Q: A phenylalanine sits on a helix of the minor tail protein from Caudoviricetes, in a site bordered by loops carrying glycines and arginines. What does this surface ask of a 92-residue minibinder?

The target sequence is: MPTFRKVEIVDARKFEDSNGDDLVFWVLSNGGRATHVQDDFGQRIRVYEHRTSNTSTPAFPGDWIEHRQDGSFEVTRQQVIDTYEEV

The starting binder is: LEEIFVLVALDQLPDGRIVLQVAIRRDDKKLVSDVVHSSDVDEILAAVKELLKDLDAEEAIARAERVLREAERLGVEIDSVRILVTFRQRPR

Computed backbone of the complex, before any changes:
């Protein structure tokens, strides 16, 4: 039974206390959808996997936003990023 | 002068609604971003004009209007449209 390794190179950017607006601009500029929300409980970025998605995933400071080669976006936890190889 | 970046994002959902998001950056100041959903092209265009009313952003408004009206005229969906305009204007 053959086995394979599939490799994908992604552009991932860490959400930090001061860069939420920059990340939203980056997502929008690359054809995605995201909104930066700030309220009494802190801040988050609502990230839509595709521009036409009806639901979003929240990213909090310390999380990453990942732009995949298929054009989609994903919220990725630091623990998962730690398994990636930086290129 | 103040350096202004305007991004107008238009996406049409499968149900026919158009999602407008306008993102405005002024030098290093906070980005202002608003989201509007409507299936009415006139309502979307009115929202673009209102969100950009205090800026010298006539080019961005004109490009958005052209895209919206042409899609309406041809009876086709708007795919994914991103309009980025940069300019300088007097601070407010």
């Amino acid at each position: 039974m053959p086995t394979f390794r599939k490799v994908e190179i992604v552009d991932a950017r860490k959400f930090e206390d001061s860069n939420g607006d920059d990340l939203v601009f980056w997502v929008l500029s690359n054809g995605g959808r995201a909104t930066h929300v700030q309220d009494d409980f802190g801040q988050r970025i609502r990230v839509y996997e595709h521009r036409t998605s009806n639901t979003s995933t929240p990213a909090f400071p310390g999380d990453w936003i990942e732009h995949r080669q298929d054009g989609s976006f994903e919220v990725t936890r630091q623990q998962v990023i730690d398994t990636y190889e930086e290129v | 002068l103040e350096e202004i970046f305007v991004l107008v994002a238009l996406d049409q959902l499968p149900d026919g609604r158009i999602v407008l998001q306008v993102a405005i950056r002024r030098d290093d100041k906070k980005l202002v971003s608003d989201v509007v959903h409507s299936s009415d092209v006139d309502e979307i265009l009115a929202a673009v004009k209102e969100l950009l009313k205090d800026l010298d952003a006539e080019e961005a408004i004109a490009r958005a209007e052209r895209v919206l009206r042409e899609a309406e005229r041809l009876g086709v969906e708007i795919d994914s449209v991103r309009i980025l305009v940069t300019f300088r204007q007097r601070p407010r």

A: All structures and outcomes here come from computed models of the complex, not from measurement. At the start, binder L7 lies against F25, L28 and S29 of the target helix. Binder R82 hydrogen bonds to the target backbone at L28, G31 and G32, and binder Q21 does so at A34. Binder D11 and D79 form salt bridges with target R51. Each step edits the reference, meaning the best binder so far.

Q: What does D11E do, on the binder's first strand?

A: Predicted binding is far weaker. D11 rests against target R51 and pairs with its charge, whereas the variant has no reliable placement. Glutamate keeps the charge, so its extra length may be the difficulty.

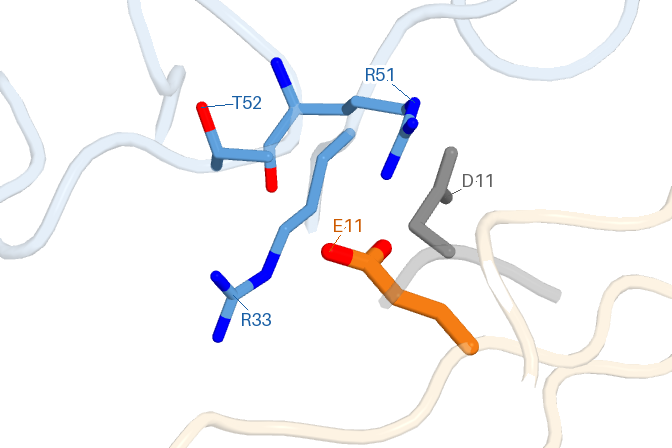
D11E beside target R33, R51 and T52, with the old side chain gray, the new one orange and target residues blue. Throughout, dashed lines are the polar contacts of just the one model drawn; the description keeps to bonds found in a majority of the models.

Q: And R17Y+R82Q, on the second and fifth strands?

A: This variant is much less likely to bind, by the model, and its position is uncertain. Binder R17 has no lasting contact to lose, while R82 donates hydrogen bonds to the target backbone. That suggests R82Q is the costlier edit, though the pair cannot establish it.

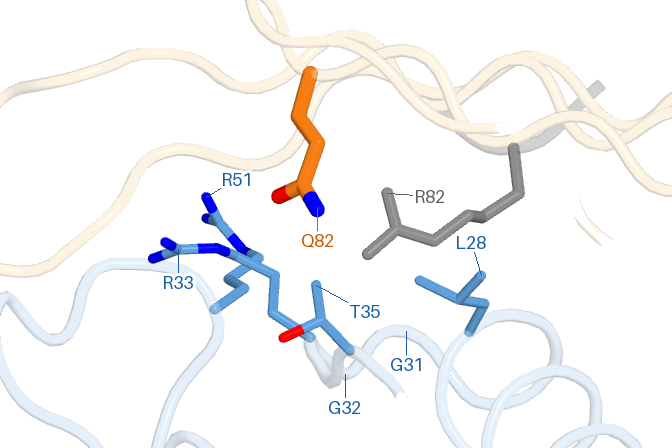
R82Q, overlaid on the earlier pose, with target L28, G31, G32, R33, T35 and R51.

Q: How does D11H+R82V fare?

A: It is predicted to be very harmful, and no dependable complex emerges. Histidine gives up the negative charge facing target R51, and valine's side chain cannot hydrogen bond. Either loss could matter.

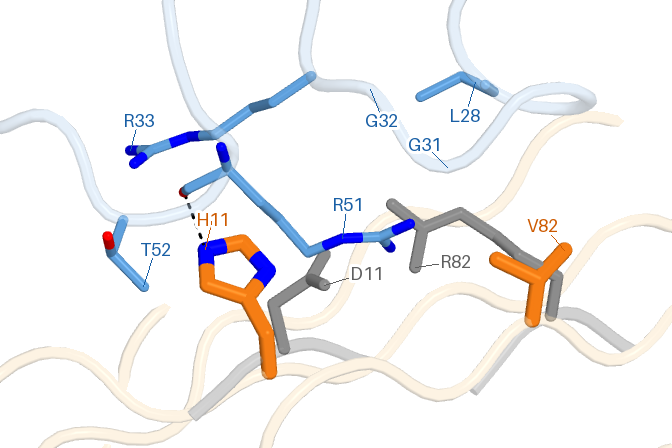
R82V and D11H with target L28, G31, G32, R33, R51 and T52.

Q: What about L7F+R82K?

A: The binder is predicted to bind far more weakly, with no trustworthy pose. Phenylalanine may crowd the target helix where leucine fits, and lysine keeps the charge but lacks arginine's broad array of hydrogen bond donors. The two effects cannot be separated.

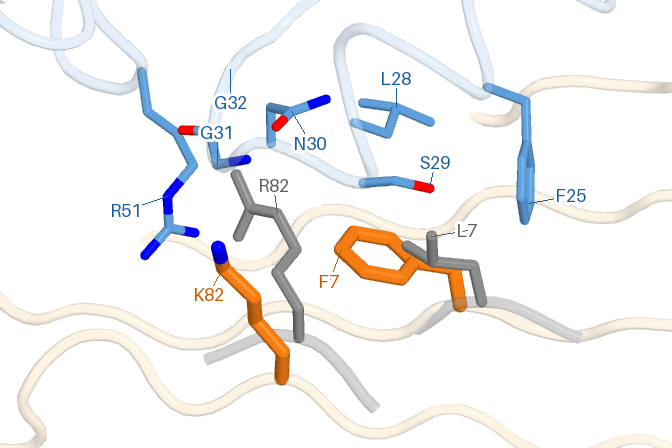
R82K and L7F with target F25, L28, S29, G31 and G32.

Q: What follows from L13P+R25V, on the first two strands?

A: Much weaker predicted binding, so the start remains the reference. There, binder L13 leans on target T52 and binder R25 pairs with target D22. The variant cannot be placed with confidence. Valine removes a charge, and proline may distort the strand.

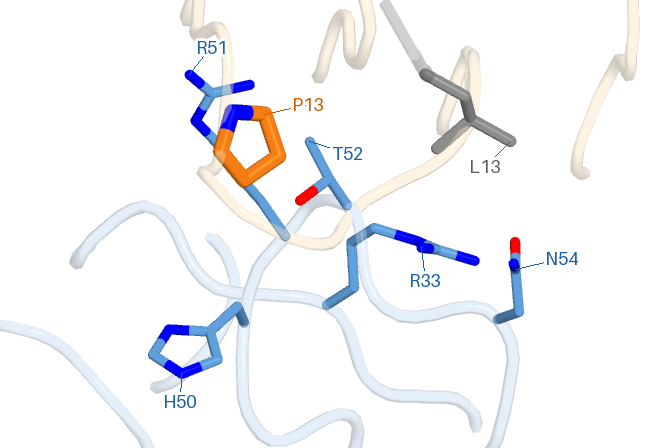
L13P, overlaid on the earlier pose, with target R33, H50, R51, T52 and N54.

Q: And K30V+D79E, on the third strand and in a loop?

A: Predicted binding is far stronger, and both edits enter the reference. Binder K30 only grazes target D21, but valine settles against D21, D22 and F25, and binder V32 now meets D21 too. Meanwhile E79 only brushes target R51, without the aspartate's salt bridge and backbone hydrogen bond. Better packing by a strand-favoring valine is the plausible gain, although neither edit is seen alone.

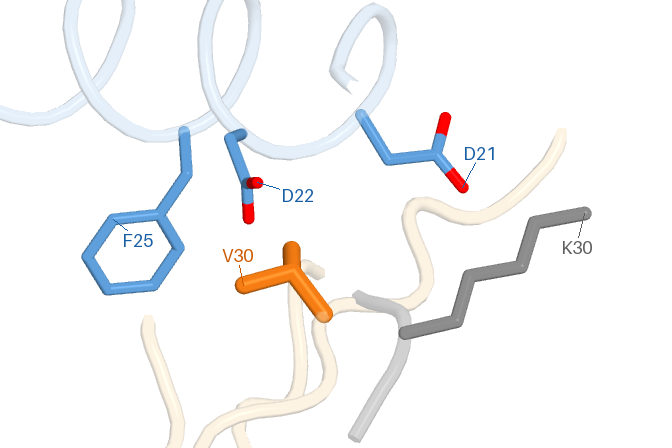
K30V with target D21, D22 and F25, the old binder overlaid on the new pose.

Q: What does the loop edit V35E do?

A: It is predicted to be helpful and is carried forward. Glutamate keeps valine's contact with target T35 and adds a salt bridge to target R33, against which binder V19 now rests. An acid probably suits this spot because it complements the arginine's charge.

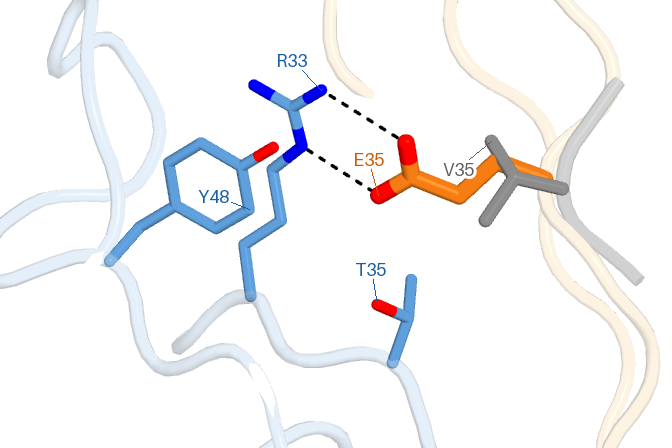
V35E with target R33, T35 and Y48.

Q: What happens with D11G?

A: Predicted binding is about the same, and the reference keeps D11. In this reference the aspartate lies against target R51 without a salt bridge. Glycine hardly reaches R51 and binder V19 leaves target R33, but binder Q12 gains a backbone hydrogen bond to R51, perhaps in compensation. Removing this side chain seems easier to accommodate than lengthening it.

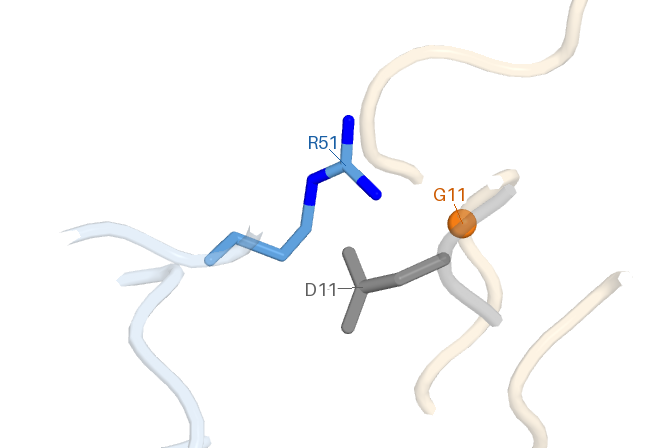
D11G beside target R51.

Q: How about V30Y+S80Q?

A: The pair is predicted to be harmless but no help, so it is not kept. Tyrosine covers target D21 and F25, as valine does here, and adds D22. Binder Q80, in a loop, still meets target R51 and gains a hydrogen bond to the G31 backbone. Binder E79 loses the backbone hydrogen bond it makes to R51 in this reference, so gains and losses may cancel.

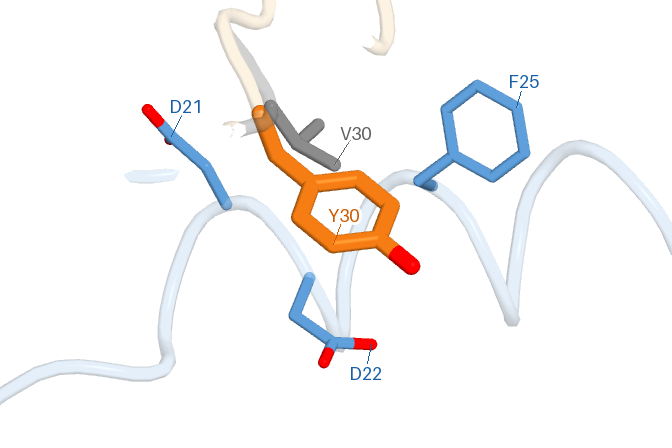
V30Y with target D21, D22 and F25.

Q: And L31S+S80G?

A: This variant is predicted to bind more tightly and becomes the reference. Binder position 31, on the third strand, only skims target D21 before and after. Glycine at 80 has less contact with target R51, and binder E79 loses its backbone hydrogen bond there. These contacts do not explain the gain.

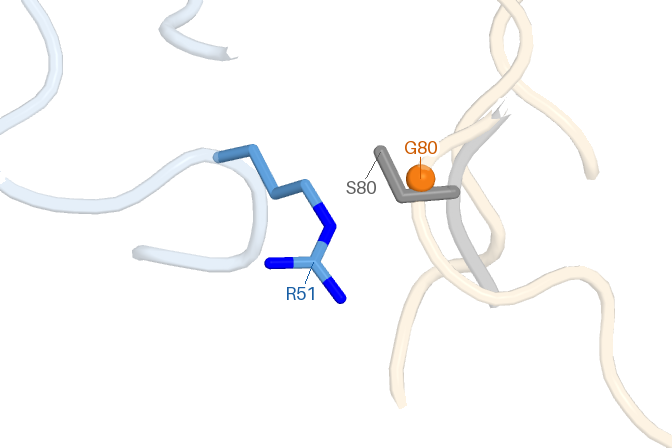
S80G beside target R51.

Q: What does E35T+R82T do?

A: It makes the binder far less likely to bind, by the model, leaving no credible pose. Threonine lacks the charge that E35 offers target R33, and is probably too short to replace R82 at the target backbone. Both edits may contribute.

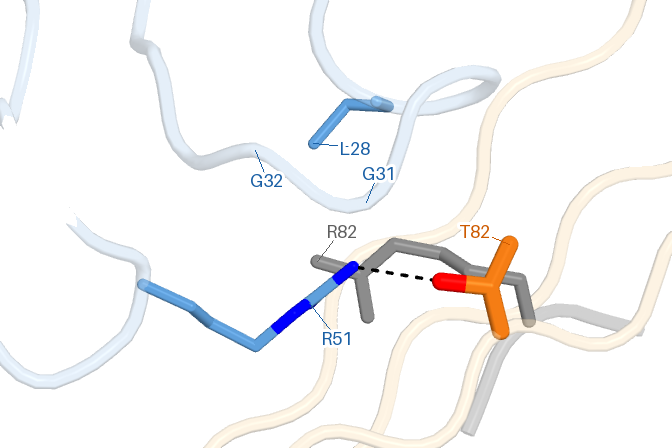
R82T with target L28, G31, G32 and R51.

Q: What about A23L+R82Y?

A: Predicted binding is much weaker, and the binder's placement is again unreliable. Binder A23, on the second strand, sits against target F25, where leucine may be too bulky. Tyrosine is also unlikely to reproduce arginine's hydrogen bonds.

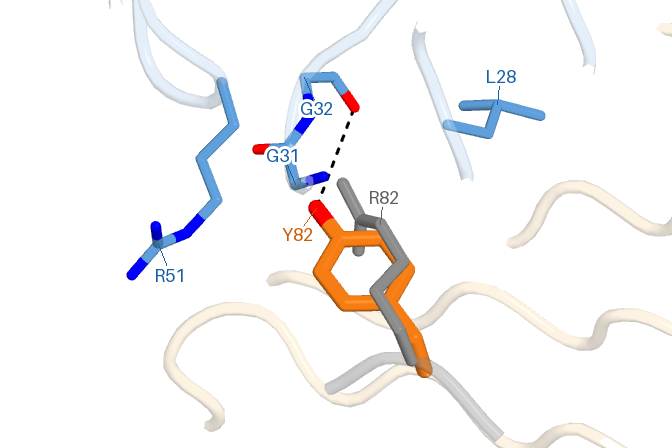
R82Y with target L28, G31, G32 and R51.

Q: And A23I alone?

A: It is predicted to be very harmful. Isoleucine reaches target V24 and L28 as well as F25, and binder A9 and L13 gain contacts. Yet binder L7 loses target S29, binder V30 loses target F25, and binder R82 loses its hydrogen bond to target G31. The added bulk appears to shift the interface, so touching more residues need not mean fitting better.

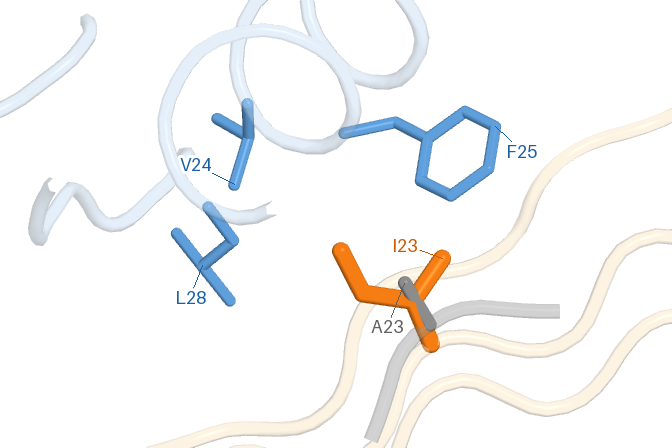
A23I with target V24, F25 and L28.

Q: How does L13F+Q21L fare?

A: The variant is predicted to bind much more weakly. Phenylalanine firms up faint contacts with target R33 and T52, while binder V19 loses R33. Leucine at 21, on the second strand, still meets target L28 but cannot hydrogen bond to the A34 backbone. That bond is a likely cause, though it is not isolated.

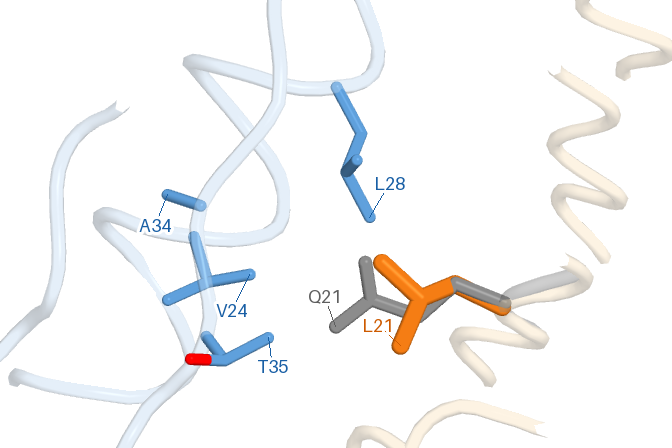
Q21L with target V24, L28, A34 and T35.

Q: What of L84V, on the fifth strand?

A: Predicted binding is essentially unchanged, and the reference stays. Leucine only grazes target F25 and valine makes no consistent contact, so there seems little to lose.

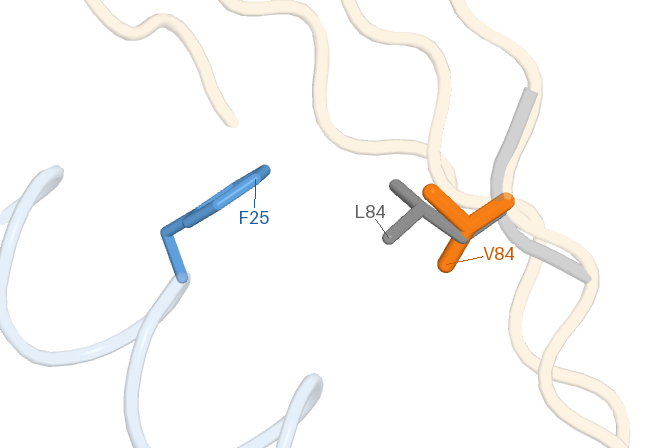
L84V beside target F25.

Q: And D11T+E35L?

A: Predicted binding is weaker. Threonine still rests on target R51 and leucine on target T35, but this reference's salt bridges to R51 and R33 vanish, along with binder V19's contact with R33. Since D11G is tolerated and V35E helps, losing E35 may matter more.

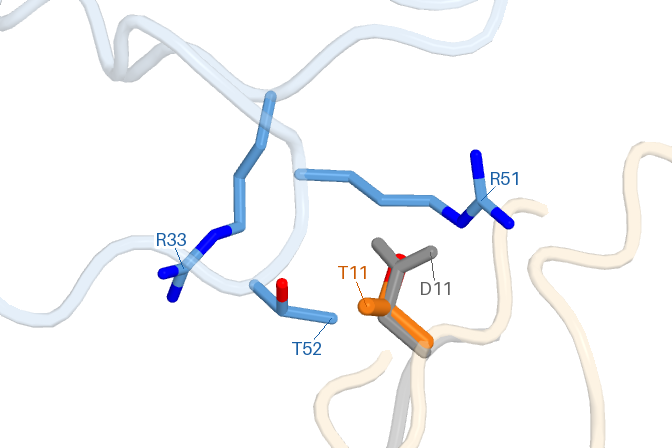
D11T with target R33, R51 and T52.

Q: What does L7V+E79D do?

A: It is predicted to be harmless, with no clear gain, and is not adopted. Valine holds target F25 and L28 but loses S29. Aspartate restores a salt bridge to target R51, and binder L13 settles on target T52. The edits may each be neutral or may offset one another.

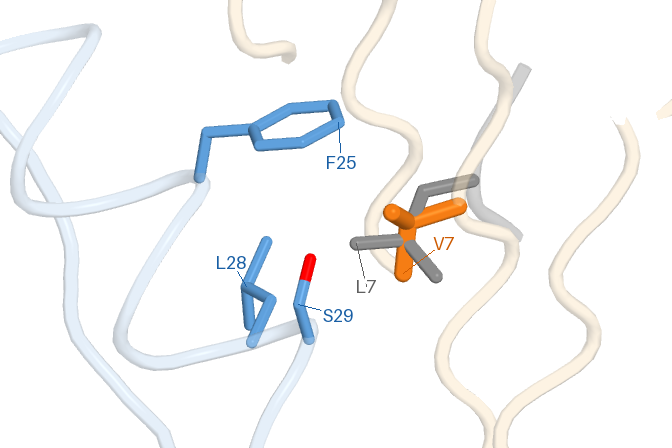
L7V with target F25, L28 and S29.

Q: And R82P+L84F?

A: Binding is far less likely, by the model. Proline still touches target G31 but makes none of arginine's hydrogen bonds, and binder V19 loses target R33. Binder F84 now lies against target F25, and binder G80 gains a backbone hydrogen bond to target R51. These gains apparently cannot make up for the losses.

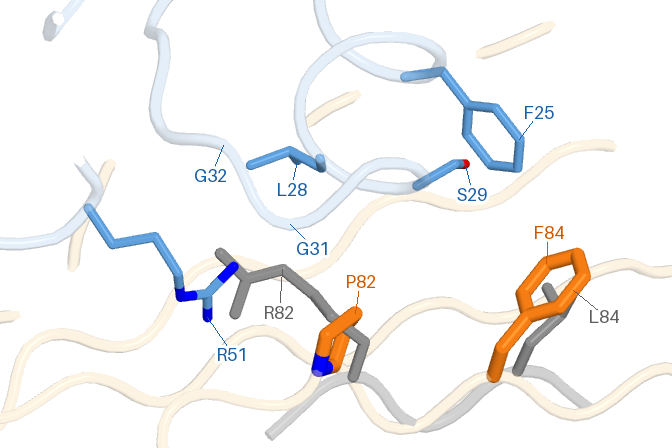
R82P and L84F with target F25, L28, S29, G31, G32 and R51.

Q: Which design is best overall?

A: The reference carrying K30V+L31S+V35E+D79E+S80G. It is predicted to bind far more tightly than the start, and its interface is modelled with confidence.

Its sequence is: LEEIFVLVALDQLPDGRIVLQVAIRRDDKVSVSDEVHSSDVDEILAAVKELLKDLDAEEAIARAERVLREAERLGVEIEGVRILVTFRQRPR

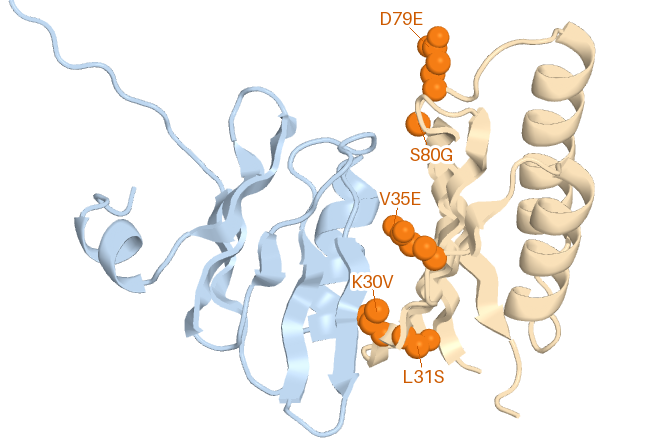
The whole final complex, with the target pale blue, the binder pale orange and side chains that differ from the start as orange spheres.

Q: So what does this target want from a binder?

A: The predictions favor a closely fitted nonpolar surface over target F25 and L28. That means an aliphatic residue at binder position 7, a small alanine at 23, and valine at 30, where tyrosine also seems tolerated. Binder V32 extends this surface to target D21 and V24.

Around it, they favor hydrogen bonds to the target backbone from binder R82 and Q21. Every variant lacking either has much weaker predicted binding, although each carries a second edit. Glutamate at binder position 35, pairing with target R33, is predicted to help on its own. Near target R51, the models accept aspartate or glycine at binder position 11, and they favor G80 together with S31 for reasons the contacts leave unclear.

The predictions argue against bulk at binder position 23, a longer acid at 11, and giving up the polar contacts at 21, 35 and 82, even in exchange for more packing.